The target was the crossover junction endodeoxyribonuclease RuvC from Planctomycetota.

Target sequence: MTNPPSHATHSHKTPSSDLSAPSSTRILGIDPGLQITGYGIVDLLPNQLEPVLIEAGVFKFSSKHSVESRLVSLYDDVTSLITELKPQELAIEKLYAHYKHPNTAIIMGHARGTILLAAKQHNLTINHLAANEVKKSVTGYGHASKSQMQLAVQSQCNLPQLPEPPDVADAIAVALTHARRRAFENL

Starting minibinder sequence: MEINKDFTEEELEELFSKVEYIKEEGAYYLQDEKKGEYIIVKKSNLSAQRMAYAVVRFLRSVEREE

Predicted complex (target, then binder):
């Protein structure tokens, strides 16, 4: 019989200080799709109003595969991203009722639902943003074009190249918009 | 099983040899010449270990599209 490790300091002290003093908040922004899903991860650091871009990129899926197979791949990608980078919050755009192509809207809804499922299973706080809010926050215009979004993200994140494809820029924009809103809430 | 997995220097060299990247102030881009896939990794406070995770994520996506 050995002495138990009764003084394991980190195992018995749950870090409950998250509510009493703000620490770094990591936000995952996602632009959903079953051909290309964009993601962007930013940190909002204590005492800073502007978030810092940590990583951004895309998950690509082949149209040769069934919708069901692509949904599994998307779930696995998002889950892997969450477990590796450990964001606390998800930011994602609201769906519009005015889609011109109803079948495309249905498929986007499937992708969005899969992302929400993965995020909720990992206890992320889920934040829904209006598309015009995102565009206005990043470009100053609620109806910005894709190229205006790419240029604005490039400038604001000090990127040496234009973020490509546009899905990356959209995902970064979603993350930036929520992070800035969170920063004002902390004031 | 370790809670903090670290790549060895040999593993890092192998991973970084599998990608093309642009080293510039403010960001790193990972790309595949044939597919044009990108992952943007911000330079700030980035360790080689964090970069390696991004490389693994990128390679996983490229492999799947084939």
């Amino acid at each position: 019989m050995t002495n138990p490790p009764s003084h394991a300091t980190h195992s018995h002290k749950t870090p409950s200080s998250d509510l009493s003093a703000p620490s770094s908040t990591r936000i995952l922004g996602i632009d959903p799709g079953l051909q290309i899903t964009g993601y962007g991860i930013v940190d909002l650091l204590p005492n800073q109003l502007e978030p810092v871009l940590i990583e951004a990129g895309v998950f690509k899926f082949s149209s040769k595969h069934s919708v069901e197979s692509r949904l599994v791949s998307l779930y696995d990608d998002v889950t892997s991203l969450i477990t590796e980078l450990k964001p606390q919050e998800l930011a994602i755009e609201k769906l519009y009722a005015h889609y011109k192509h109803p079948n495309t809207a249905i498929i986007m809804g499937h992708a969005r639902g899969t992302i929400l499922l993965a995020a909720k299973q990992h206890n992320l706080t889920i934040n829904h943003l209006a598309a015009n809010e995102v565009k206005k926050s990043v470009t100053g215009y609620g109806h910005a074009s894709k190229s205006q979004m790419q240029l604005a993200v490039q400038s604001q994140c000090n990127l040496p190249q234009l973020p490509e494809p546009p899905d990356v820029a959209d995902a970064i924009a979603v993350a930036l918009t929520h992070a800035r809103r969170r920063a004002f809430e902390n004031l | 099983m370790e809670i903090n997995k670290d790549f060895t220097e040999e593993e890092l060299e192998e991973l970084f040899s599998k990608v093309e990247y642009i080293k510039e102030e403010g960001a790193y881009y990972l790309q595949d010449e044939k597919k044009g896939e990108y992952i943007i990794v911000k330079k700030s406070n980035l360790s080689a270990q964090r970069m390696a995770y991004a490389v693994v994520r990128f390679l996983r996506s490229v492999e799947r599209e084939e």

All structures were computed models of the binder with its target, and all outcomes were predictions rather than measurements.

The binder mutation S61Q left predicted binding essentially unchanged. In the second helix, serine had hydrogen-bonded to the backbone of target K60. Glutamine kept that bond and reached target F59, while binder R64 lost contact with target S73. The starting sequence remained the best design so far.

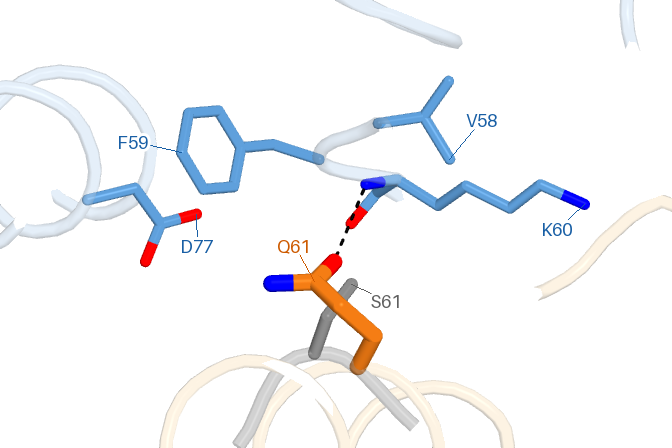
S61Q beside target V58, F59, K60 and D77, with the old side chain gray, the new one orange and target residues blue. Dashes in these pictures mark polar contacts in a single prediction; some don't hold up in repeat predictions, and the text doesn't count them.

Y53Q, in the same helix, gave a predicted loss and was dropped. The tyrosine had only grazed target E84, and the mutant could not be placed reliably on the target, so the contacts did not explain the result.

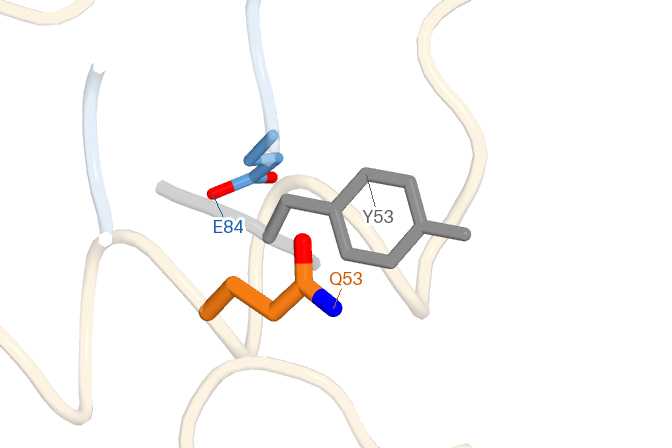
Y53Q near target E84.

A27Y, in the binder's second strand, produced a large predicted gain. Alanine had rested against target P160, whereas tyrosine lay against target L53 and L159 and hydrogen-bonded to the backbone of C157. Its ring probably covered a hydrophobic patch beyond the reach of a methyl group. Binder E24 also gained a hydrogen bond to target Q161, and binder K42 a contact with target V52. This mutant became the best design so far.

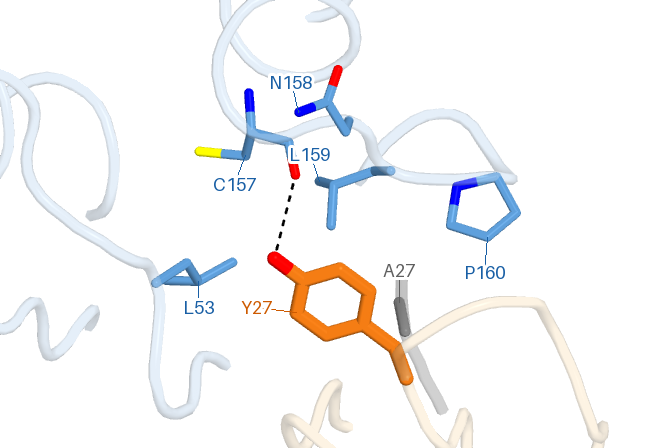
A27Y with target L53, C157, N158, L159 and P160.

A predicted loss followed when E25Y was added in a nearby binder loop. Tyrosine settled against target P160, which glutamate had only brushed, but the hydrogen bond from binder E24 to target Q161 disappeared. The extra packing apparently did not repay that cost, and E25 was retained.

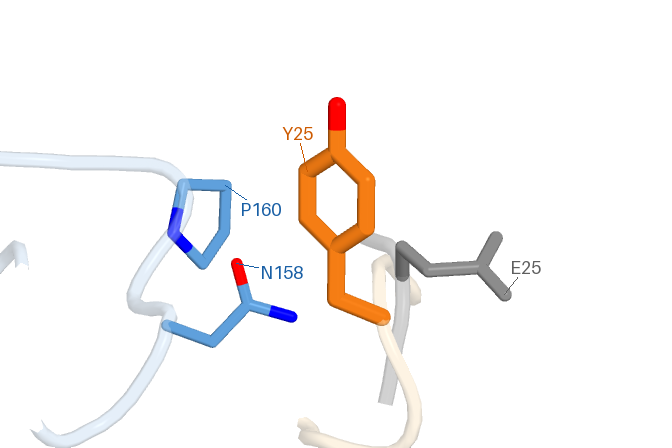
E25Y beside target N158 and P160.

R50M, in the second helix, also brought a predicted loss. In the best design so far, arginine formed a salt bridge with target E55 and leaned on L85. Methionine only skimmed target E84 and L85, suggesting that this acidic surface preferred a positive charge. Binder I39 gained contact with target G57, but binder Y29 lost its hydrogen bond to the backbone of target Q161. R50 stayed.

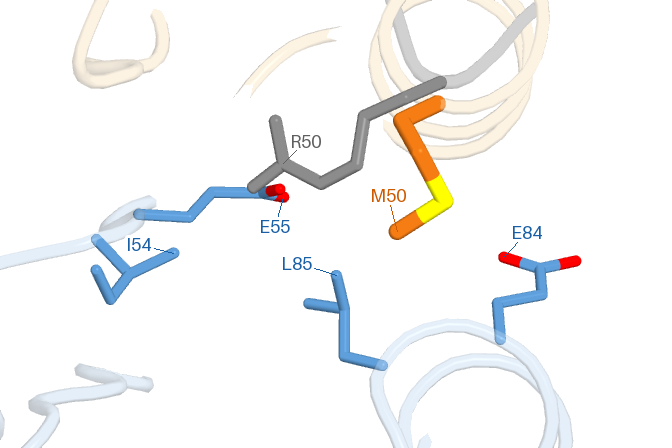
R50M with target I54, E55, E84 and L85.

Near the end of that helix, R64M caused a large predicted loss and was discarded. Arginine had formed a salt bridge with target D77, hydrogen-bonded to the K60 backbone and lain against F61 and S73. The mutant had no dependable placement, perhaps because methionine offered length without arginine's charge or hydrogen-bond donors.

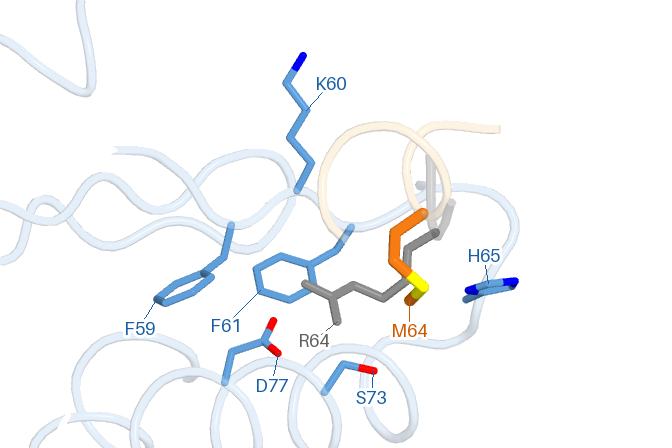
R64M among target K60, F61, S73 and D77.

Y38A, in the binder's third strand, made no appreciable difference to predicted binding. Tyrosine had contacted target E164 and hydrogen-bonded to the L162 backbone. Alanine made only glancing contacts with target A56, G57, V58, E164 and V168, while binder E24 gained packing against target Q161. The ring seemed dispensable in this setting, but the mutation was not carried forward.

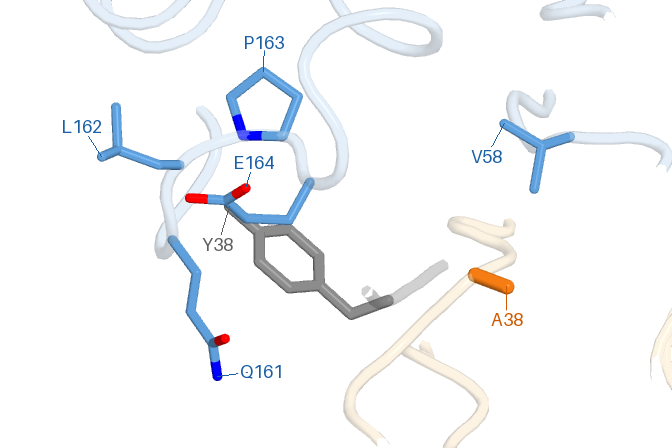
Y38A with target V58, Q161, L162, P163 and E164.

For E24N, in the first strand, the result was a predicted loss. The shorter, neutral asparagine still met target P160 but lacked glutamate's hydrogen bond to Q161. A new bond from binder Y27 to the backbone of target L53 apparently did not compensate, and E24 was kept.

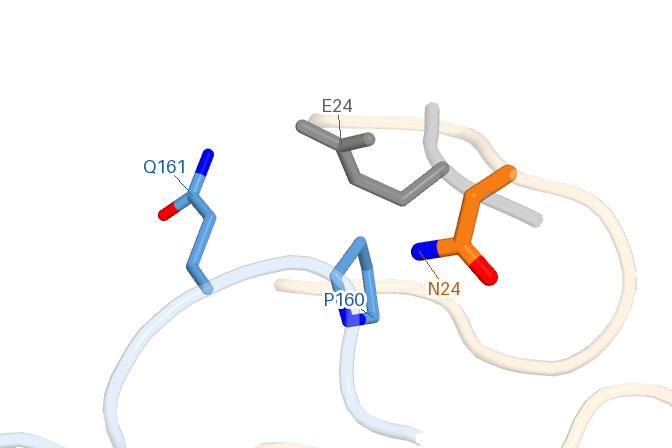
E24N beside target P160 and Q161.

R64S led to a large predicted loss and was set aside. Serine preserved the hydrogen bond to the backbone of target K60 but gave up the D77 salt bridge and the contacts with F61 and S73. Binder Y29 also lost its bond to target Q161. The K60 bond alone therefore seemed insufficient to anchor this end of the helix.

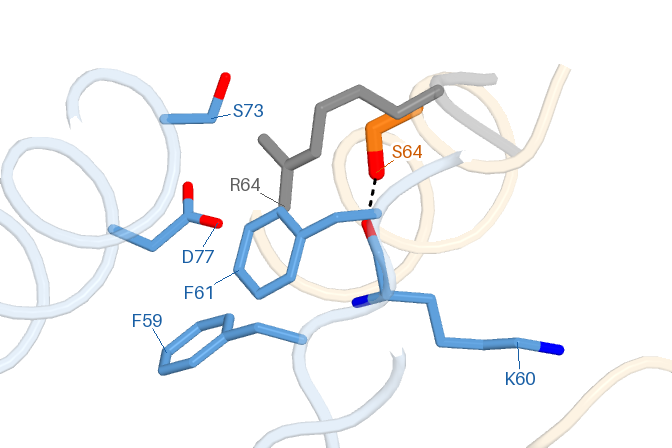
R64S with target F59, K60, F61, S73 and D77.

At the same position, R64H gave a predicted loss, though a milder one. Histidine kept contact with target F61 and S73, but an ordinary hydrogen bond replaced the D77 salt bridge, and a backbone bond to S62 replaced the bond to K60. Binder Y27 and E65 gained hydrogen bonds to target L53 and S62, respectively. A mostly neutral ring probably reproduced only part of arginine's role, and R64 remained.

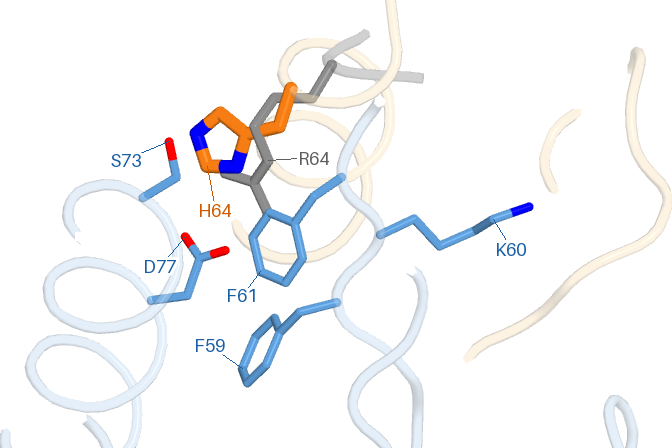
R64H near target F59, K60, F61, S73 and D77.

The charge reversal E24K resulted in a predicted loss and was not kept. Like asparagine, lysine touched target P160 without hydrogen-bonding to Q161. Binder Y29 lost its bond to Q161 too, although binder Y38 gained contact with target P163. Both substitutions at position 24 pointed to the value of glutamate's hydrogen bond.

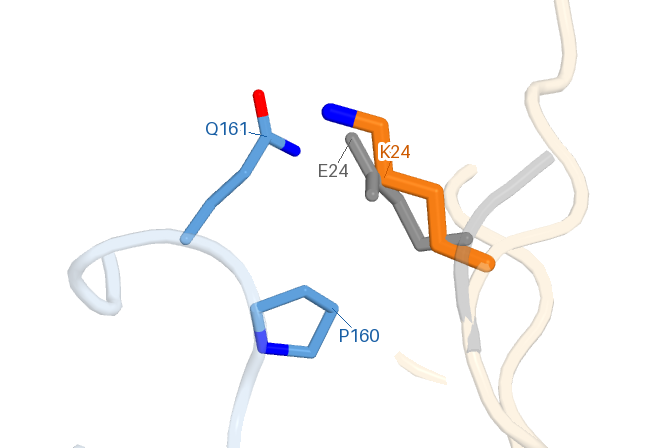
E24K next to target P160 and Q161.

I40L, in the third strand, produced a predicted loss. Leucine preserved the backbone pairing with target A56 and the contact with L159, but traded P163 for packing against L53, E55 and A56. Binder Y27 gained a hydrogen bond to target L53, while binder Y29 lost its bond to target Q161. Isoleucine, which branches close to the backbone and favors strands, may have fitted better, and it was retained.

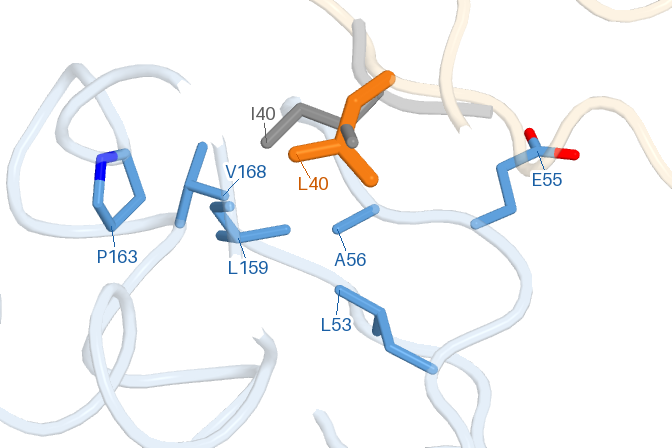
I40L among target L53, E55, A56, L159, P163 and V168.

With R64E came a large predicted loss, and the mutant was rejected. Where arginine had engaged target K60, F61, S73 and D77, the model now offered no trustworthy arrangement. Glutamate would have brought a negative charge near D77, plausibly turning attraction into repulsion.

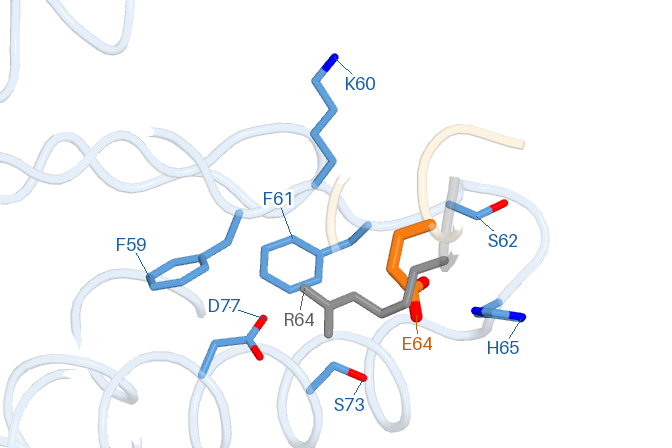
R64E with target K60, F61, S62, S73 and D77.

R57A, in the second helix, likewise caused a large predicted loss. Arginine had formed salt bridges with target E55 and E84 while lying against F59 and L81. The mutant could not be positioned with confidence, probably because alanine supplied neither the charge nor the reach for this mixed acidic and hydrophobic site. R57 was kept.

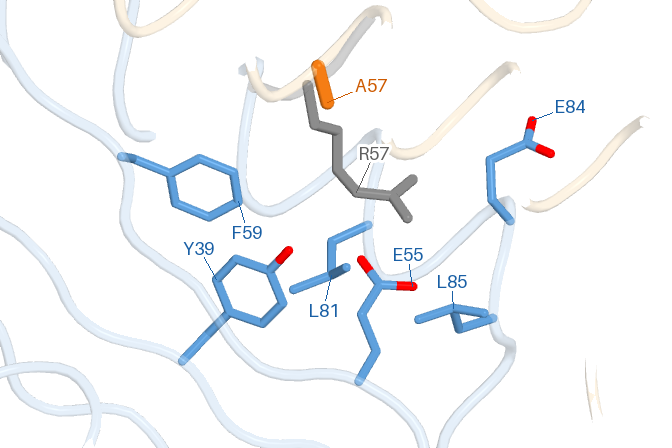
R57A among target Y39, E55, F59, L81, E84 and L85.

E37S, in the third strand, yielded a large predicted gain. Glutamate had lain against target K60 in a salt bridge, whereas serine made only faint contact with V58 and K60. However, neighboring binder Y38 gained a backbone-to-backbone hydrogen bond with target V58 and a contact with P165, and binder Y27 reached target P160. The smaller side chain may have let the binder and target strands pair more fully, outweighing the salt bridge. A27Y/E37S became the best design so far.

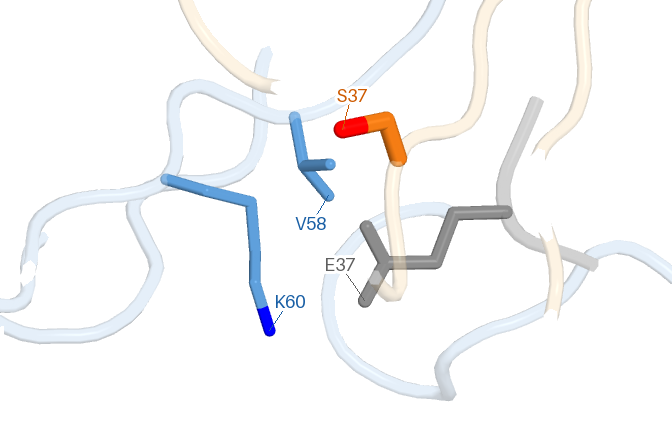
E37S beside target V58 and K60, with the old binder superimposed on the new pose.

Tried on this new background, E25Y again gave a predicted loss and was dropped. Tyrosine once more turned a light touch on target P160 into firm contact, but binder Y27 lost its own contact with that proline. Hydrogen bonds from binder Y29 to target Q161 and binder N4 to target T83 also vanished. The added ring may have disturbed better interactions around it.

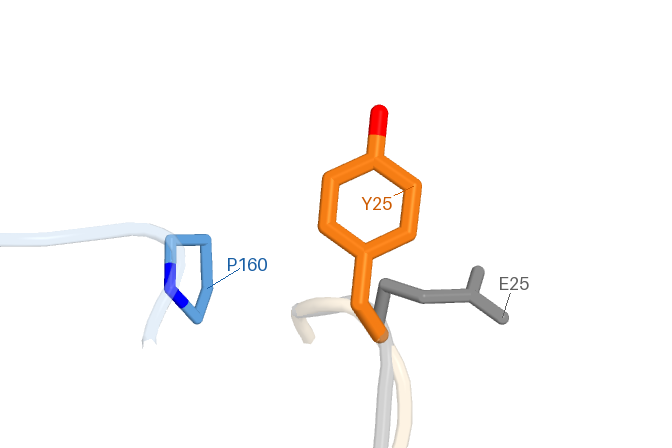
E25Y next to target P160.

I22F, in the first strand, led to a predicted loss and was not adopted. Isoleucine had been marginally in contact with target Q161, phenylalanine found no consistent target partner, and binder K42 lost contact with target L53. These small changes did not clearly explain the outcome.

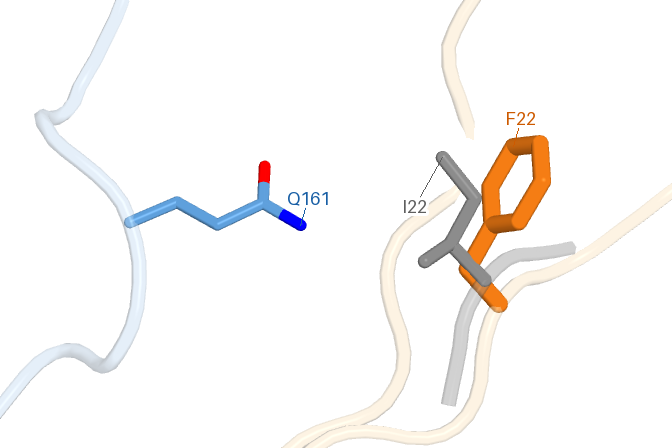
I22F near target Q161.

The best design overall was A27Y/E37S, which showed a large predicted gain over the start and a confidently modeled interface.

Final sequence: MEINKDFTEEELEELFSKVEYIKEEGYYYLQDEKKGSYIIVKKSNLSAQRMAYAVVRFLRSVEREE

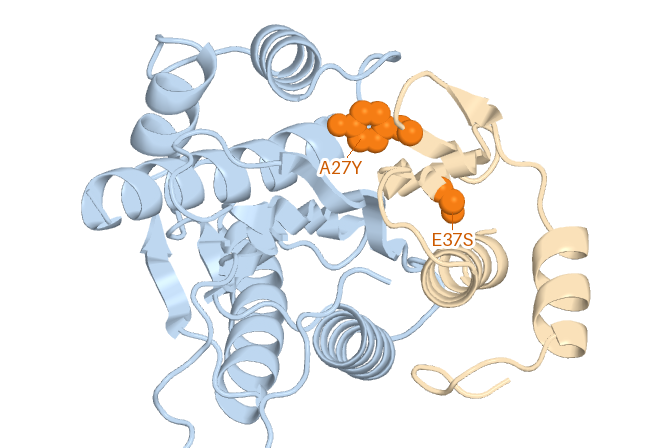
The final complex, with the target pale blue, the binder pale orange and the side chains introduced by A27Y/E37S as orange spheres.

Against this target, the predictions favored a binder strand whose backbone at positions 38, 40 and 42 paired with target V58, A56 and I54. That strand did better with a small serine than with glutamate at 37, and with isoleucine than with leucine at 40. Beside it, the models favored tyrosine at 27 to cover target L53, L159 and P160, and glutamate at 24 to join binder Y29 in hydrogen-bonding to target Q161. On the binder helix, they favored arginines at 50, 57 and 64, which combined salt bridges to the acidic surface of target E55, E84 and D77 with packing against nearby hydrophobic residues.

The predictions argued most strongly against replacing binder R57 or R64. They also disfavored glutamine at 53, phenylalanine at 22 and tyrosine at 25, where added packing came at the expense of existing hydrogen bonds.